# Reading a minibinder interface, one mutant at a time

The target is a YokE-like PH domain-containing protein.

Target sequence: MPNLEEIKQQLSHVGGIENLFGRKEIKELPAILWDNEIVEGMITGTYNNGMGALFATNKRLIFVDKGLLFGLKVEDFPLDKITSIQYETGLIFGKITIFASGNKAVIKDTEKNLTRNFSEIIRVKIDNFNKKPEDVNTQISPENIELSMEDKIQQLERLLKLKEAGILTDEELATQKAKILN

Starting binder, 64 residues: SFERQLRRLMRLARRYGFDRSPEGRRQLERYARRFRALAASGASDEALQAVLQDIIYFFLRQLN

Every structure here is modelled, and every verdict on binding is a computed one, drawn from how a structure prediction model judged the interface; nothing was measured.

## The far end of helix 3

The first mutant carried two substitutions in the binder: E to R at position 46, near the start of helix 3, and L to V at position 63, in the loop after it. It came out ahead in the prediction, and both were carried forward. E46 had no steady partner, and R46 only brushed the target's Q139. L63 had rested on the target's L159, L160 and L173; V63 sat against K163 and L173, and its backbone gained an H-bond to K177. The pose shifted too, and the smaller side chain may have suited that new fit.

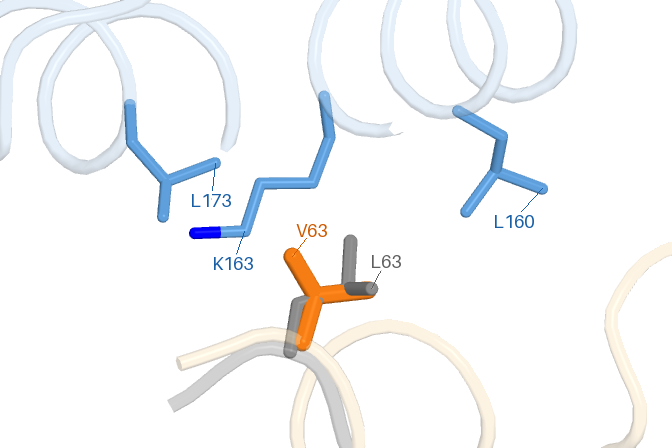
L to V at position 63, beside the target's L160, K163 and L173, with the old side chain in gray, the new one in orange and the target's residues in blue. Throughout, dashed lines are the polar contacts of just the one model drawn; the text follows the consensus of the predictions, so the two can differ.

The next mutant changed four residues: L to A at position 9 in helix 1, and A to P at position 47, F to R at position 59 and L to Q at position 60, all in helix 3. It fell far behind the parent, with no reliable placement on the target. In the parent, L9 met the target's I153, F59 met L156, and L60 nestled among L156, K177, I180 and L181 while its backbone held K177. A47 touched nothing steadily. Putting polar or charged chains among those greasy residues probably hurt, though the four changes can't be separated.

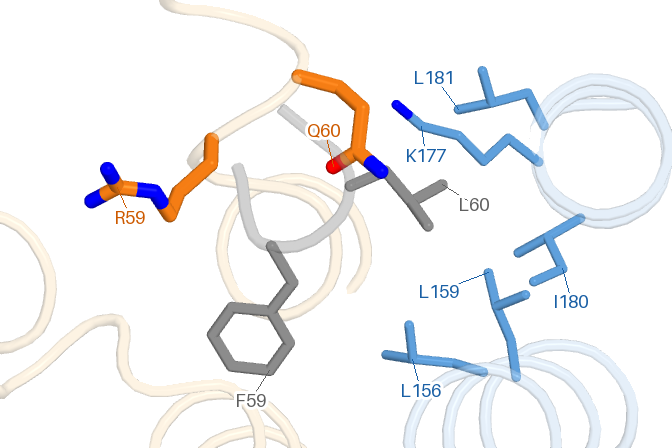
L to Q at position 60 and F to R at position 59, near the target's L156, L159, K177, I180 and L181.

Then came L to R at position 9 and Y to R at position 16, both in helix 1, with R to Q at position 46 and L to N at position 52 in helix 3. This mutant, too, was predicted to be far worse, and its pose could not be trusted. The parent's L9 covered the target's I153, Y16 lay against L160 and E164, and L52 sat on M149; R46 merely grazed Q139. Three greasy or aromatic contacts were swapped for charged or polar ones, a likely but shared cause.

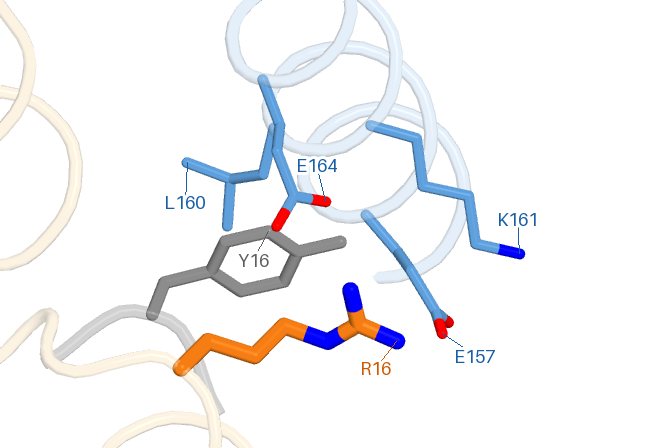
Y to R at position 16, near the target's E157, L160, K161 and E164.

Another mutant combined R to K at position 33, A to G at position 37 and S to A at position 41, all in helix 2, with L to Q at position 60 in helix 3. The prediction put it far behind, again without a dependable pose. None of the three helix 2 residues had a steady target contact in the parent. Only L60 did, among the target's L156, K177, I180 and L181, so its switch to a polar side chain is the natural suspect. The mutant doesn't isolate it.

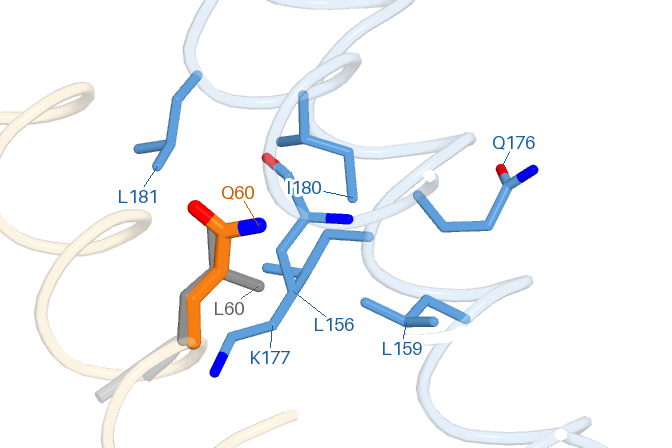
L to Q at position 60, near the target's L156, L159, Q176, K177, I180 and L181.

## Helix 2 and its neighbors

Two substitutions in helix 2 made the next mutant: R to E at position 34 and A to R at position 37. It came out ahead in the prediction and became the parent. Neither residue had held a steady contact before. Now E34 packed against the target's N36 and formed a salt bridge with K59, while R37 brought a like charge close to that same lysine. Elsewhere, the binder's R30 gained a salt bridge with the target's E6. The opposite charges of E34 and K59 plausibly helped, perhaps enough to outweigh R37's awkward position.

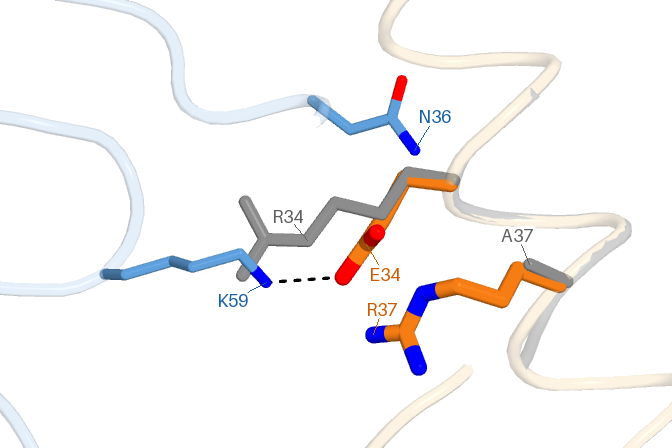
R to E at position 34 and A to R at position 37, with the target's N36 and K59.

What about L to Q at position 9 in helix 1, with A to G at position 50 and Y to W at position 57 in helix 3? Far behind, said the prediction, and no convincing pose emerged. The parent's L9 rested on the target's I153, A50 on F129, and Y57 on I121 and L181. Position 57 stayed aromatic, so the polar glutamine facing I153 may have mattered more, but the mutant can't settle that.

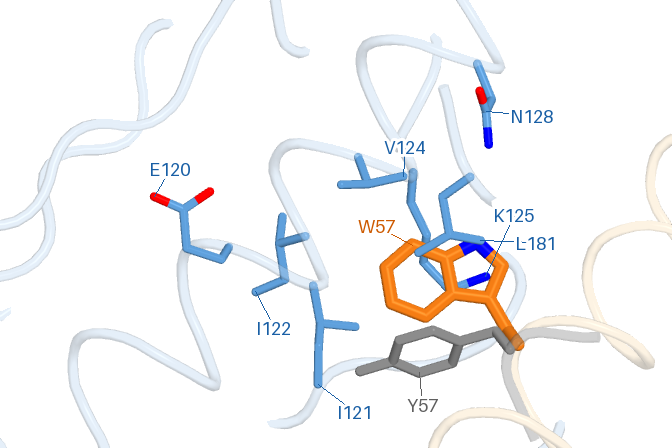
Y to W at position 57, near the target's E120, I121, I122, V124, K125, N128 and L181.

The next mutant took Y to F at position 31 in helix 2, D to T at position 45 and Q to A at position 49 in helix 3, and N to H at position 64 in the last loop. It was predicted to beat the parent, so all four stayed. F31 gave up Y31's H-bond to the target's E40 and its contact with I38, and settled on N36. T45, where D45 had touched nothing steadily, packed against P142 and I145. A49 still only skimmed the target, and H64 kept the backbone H-bond to K163. The pose moved, F2 reached E146, and R37 was no longer crowding K59. Losing a charge at position 45 may have eased contact with greasy I145.

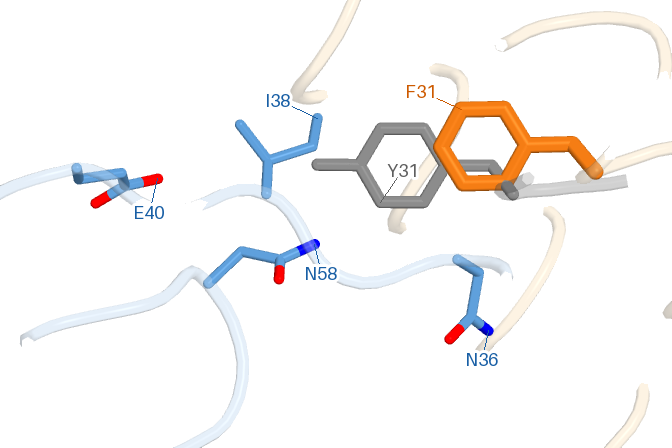
Y to F at position 31, with the target's I38, E40, N36 and N58.

## The polar positions and helix 1

Q to S at position 5 in helix 1 and Q to S at position 53 in helix 3 made a mutant that was level with the parent in the prediction; the parent stayed. Q5 had used its side chain to H-bond both the backbone of the target's E146 and E150, and had packed on M149 and I153. S5 only grazed M149, E150 and I153. S53 lost the H-bond to K152. In return, F2 met M149, and the binder's R61 H-bonded to the backbone of V39 and packed on E40. Those gains may have offset the shorter side chains.

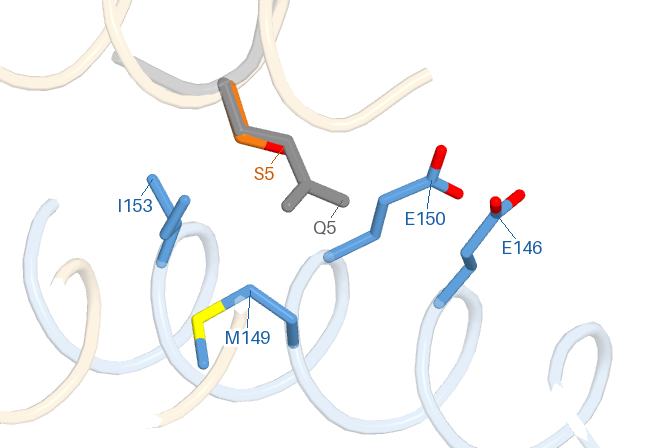
Q to S at position 5, with the target's E146, M149, E150 and I153.

A mutant with E to M at position 34 in helix 2 and L to A at position 52 in helix 3 came out behind in the prediction, and was dropped. By this stage E34 was only skimming the target's N36, and M34 had no steady contact at all. A52 still touched M149, as L52 had, but with a much smaller side chain, which may have covered it less well. The pose shifted, and new contacts from F2 to M149 and Q5 to E150 did not make up the difference.

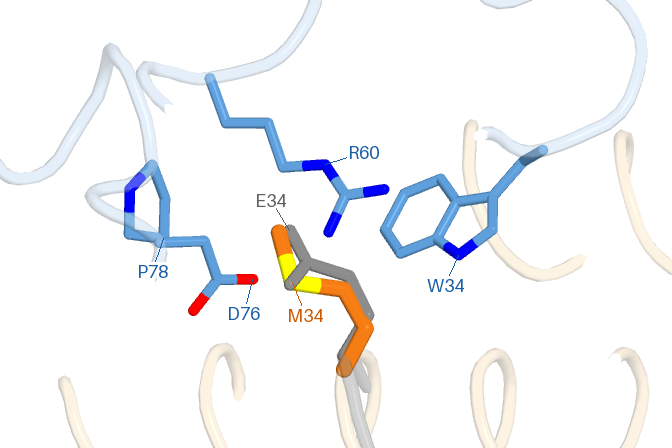
E to M at position 34, near the target's W34, R60, D76 and P78.

Helix 1 was next: R to Q at position 8 and L to F at position 9, plus F to Y at position 18 in the loop that follows. The mutant landed far behind in the prediction, its placement unconvincing. In the parent, R8 made salt bridges with the target's E150 and E157 and packed on I153, which L9 also covered; F18 lay on L160. A bulky ring in place of L9 could have crowded I153, though any of the three changes might be to blame.

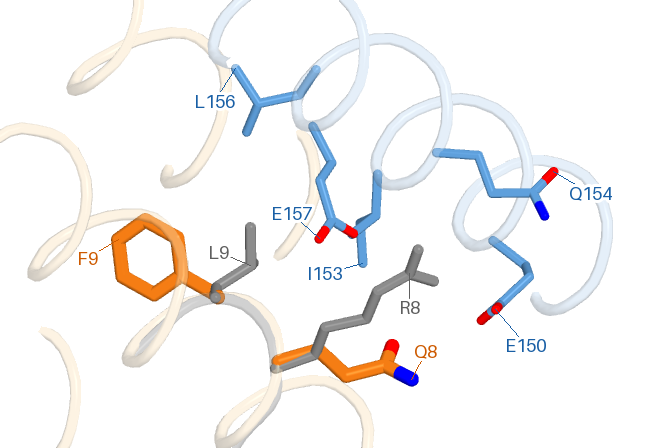
R to Q at position 8 and L to F at position 9, near the target's E150, I153, Q154, L156 and E157.

## The N-terminus and the core contacts

One mutant paired S to W at position 1, at the very start of the chain, with R to M at position 46 in helix 3. It was predicted to be far worse than the parent, with no pose worth relying on. S1 had offered only a backbone H-bond to the target's E146, and R46 a glancing touch on I145. Contacts this modest don't explain so large a drop.

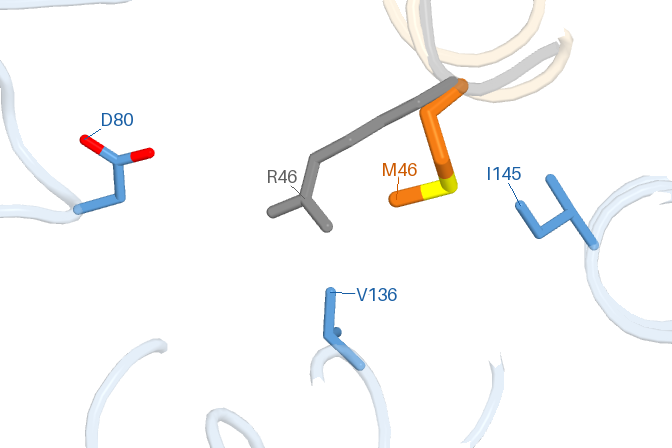
R to M at position 46, near the target's D80, V136 and I145.

F to K at position 2, Q to E at position 5 and L to Y at position 12, all in helix 1, were combined with I to T at position 56 in helix 3. Far behind again, and again the model found no settled pose. The parent's F2 packed on the target's I145 and E146, L12 on E157 and I56 on L156, while Q5 bonded to the backbone of E146 and to E150. A negative charge at position 5, close to two glutamates, would be expected to repel, but three other changes came with it.

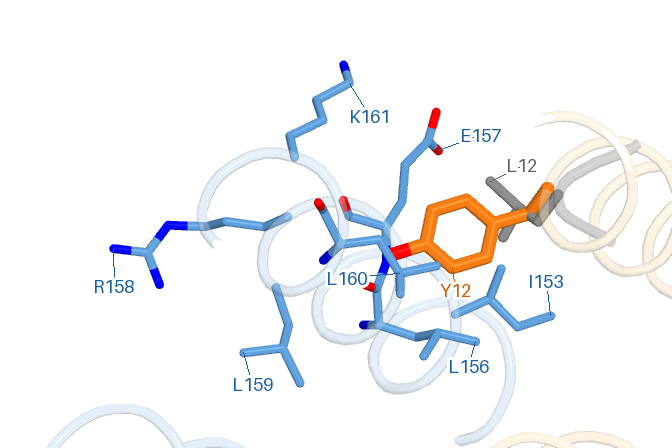
L to Y at position 12, near the target's I153, L156, E157, R158, L159, L160 and K161.

R to Q at position 8 and L to F at position 9 returned, now with E to D at position 34 and R to W at position 37 in helix 2. The predicted result was once more far behind, without a trustworthy pose. R8 and L9 had the parent's firm contacts, with the target's E150, I153 and E157; E34 barely reached N36, and R37 reached nothing steadily. The shared pair is therefore the likelier source of trouble, with the bulk of F9 a possible reason.

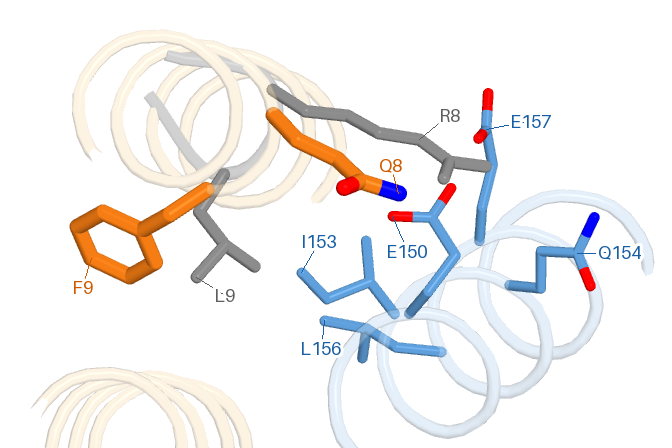
R to Q at position 8 and L to F at position 9, with the target's E150, I153, Q154, L156 and E157 around them.

Next were L to M at position 9, E to Q at position 34 and L to S at position 60. Though its contacts could be read, this mutant was far behind in the prediction. M9 still covered the target's I153, and Q34 gained an H-bond to N36. S60 kept the backbone H-bond to K177 but touched only L181, losing L156, K177 and I180 as packing partners. Small, polar serine probably left a gap in that greasy pocket, although the mutant doesn't test it alone.

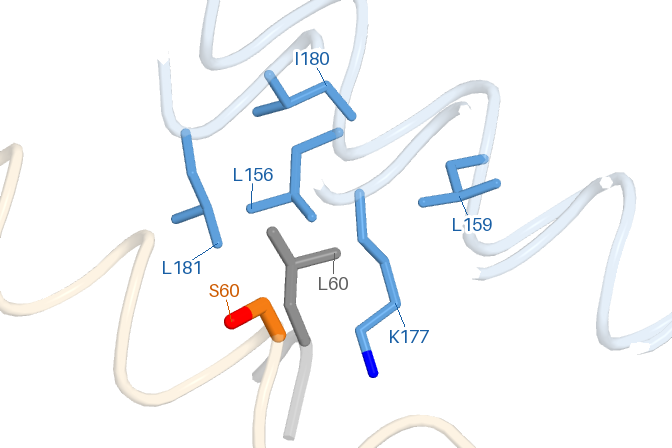
L to S at position 60, with the target's L156, L159, K177, I180 and L181.

## Both ends of the binder

F to M at position 2 in helix 1, G to N at position 24 in helix 2 and Y to R at position 57 in helix 3 went in together. This mutant came out ahead in the prediction, and all three became part of the parent. M2 exchanged the target's I145 for M149 and kept E146. N24, like G24, had no steady contact, and R57 still packed on L181. With the shifted pose, Q5 gained packing on E150 but lost M149 and its H-bond to the backbone of E146. Flexible, greasy methionine may have suited the new position.

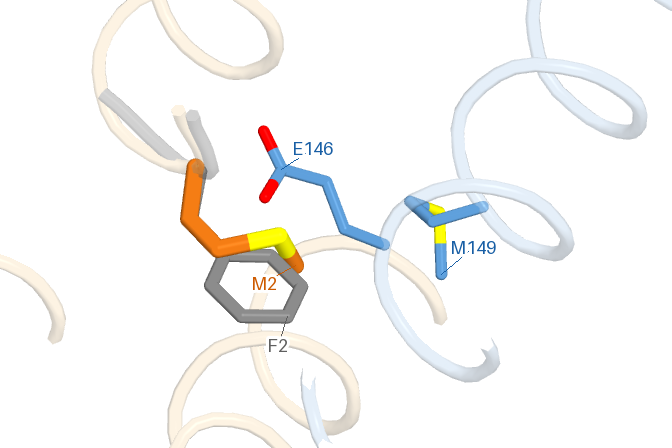
F to M at position 2, with the target's E146 and M149.

A mutant with R to K at position 15 in helix 1 and R to D at position 46 in helix 3 was predicted to be worse, so the parent held. R15 had formed a salt bridge with the target's E164; K15 made no steady contact. D46 brushed I140 and I145 just as R46 had, and I56 lost its packing on K152. Lysine carries the same charge as arginine but is shorter, and may not have reached E164.

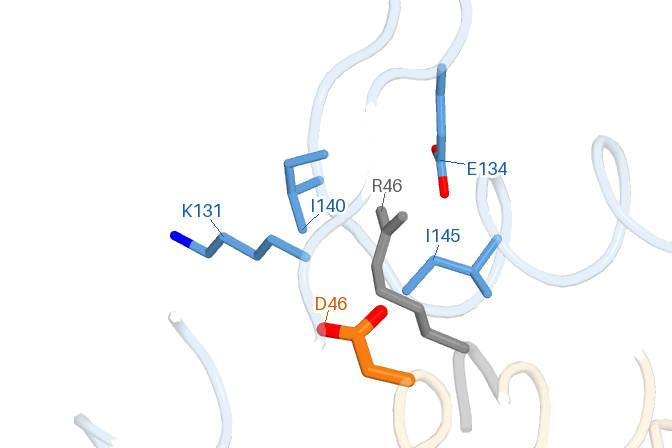
R to D at position 46, near the target's K131, E134, I140 and I145.

L to I at position 12 in helix 1 and F to Q at position 18 in the following loop left the next mutant far behind in the prediction, with its pose unresolved. L12 had packed on the target's E157 and F18 on L160. Isoleucine is as greasy as leucine, so the polar glutamine facing L160 looks the more disruptive change, but the pair was never split.

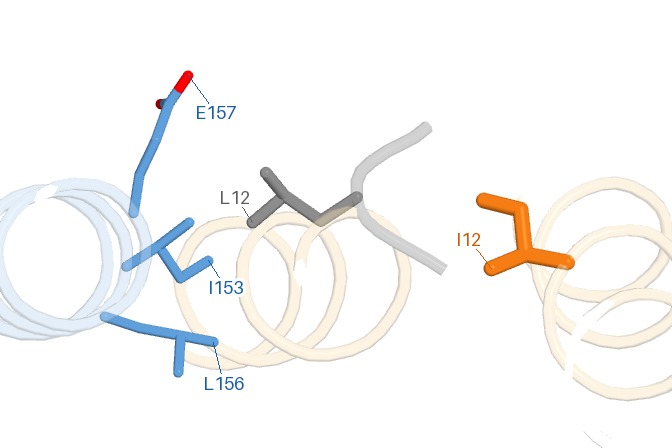
L to I at position 12, near the target's I153, L156 and E157.

R to Y at position 8 in helix 1 and V to T at position 63 in the last loop gave a mutant that neither gained nor lost in the prediction, and the parent remained. Y8 packed on the target's I153 and E157 and replaced the salt bridge to E157 with an H-bond. T63 let go of L173 but kept K163 and its backbone H-bond to K177. Q5 regained M149 and the backbone of E146, while the binder's own E23 sat near the target's E5, like charge to like. Tyrosine's mix of ring and polar group may explain why position 8 coped without its charge.

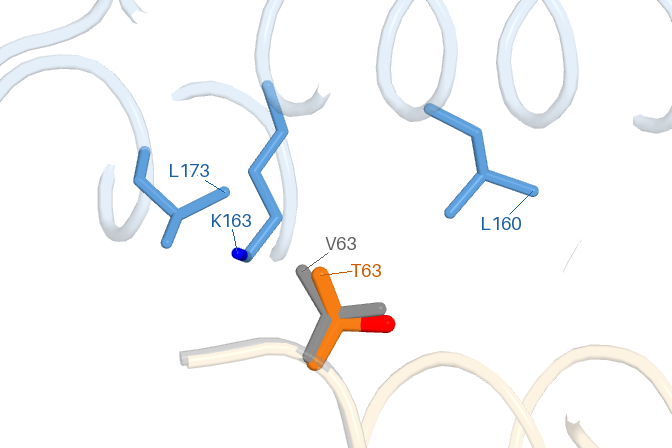
V to T at position 63, with the target's L160, K163 and L173.

The overall best was thus the mutant that brought in M2, N24 and R57, on top of the earlier gains. It was predicted to be far better than the starting design, with a confidently modelled interface.

Best design: SMERQLRRLMRLARRYGFDRSPENRRQLERFAREFRRLAASGASTRALAAVLQDIIRFFLRQVH

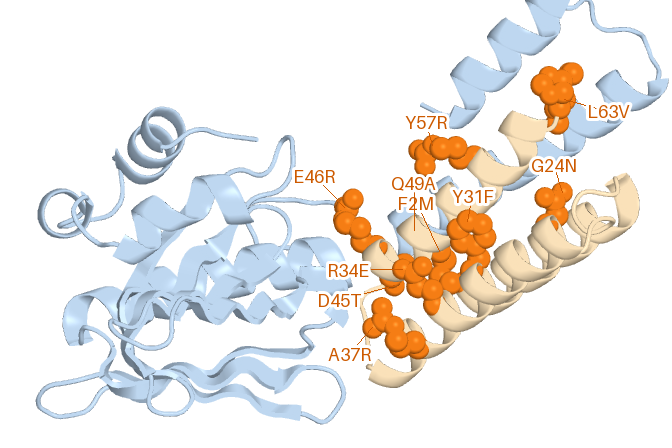
The whole final complex, with the target in pale blue, the binder in pale orange and the side chains that differ from the start as orange spheres.

## What this target wants from a binder

The predictions favor a binder that lays helices 1 and 3 along the target's helical stretch from I145 to E164 and closes over its last helix, from L173 to L181.

The greasy positions look the most demanding. L60 belongs among L156, I180 and L181: every mutant with Q or S there fell far behind, always in company. L9 faces I153, and no mutant that changed it did well, though M kept the contact. L12, Y16, F18, I56 and F59 are best left greasy or aromatic, with the same caution about combined changes. L52 over M149 seems to want more bulk than alanine. Position 63 accepted V, and T in its place held level.

Around that core, charge should complement the target's. R15 suits E164, and R8 suits E157, though Y8 held level. Q5 could shrink to S, alongside the same change at position 53, without a predicted cost; a negative charge near E146 and E150 is best avoided. M at position 2, T at 45 and R at 57 all came in with winning groups, so their separate worth is unknown. Helix 2 offered only passing contacts, and counts for less in the final pose.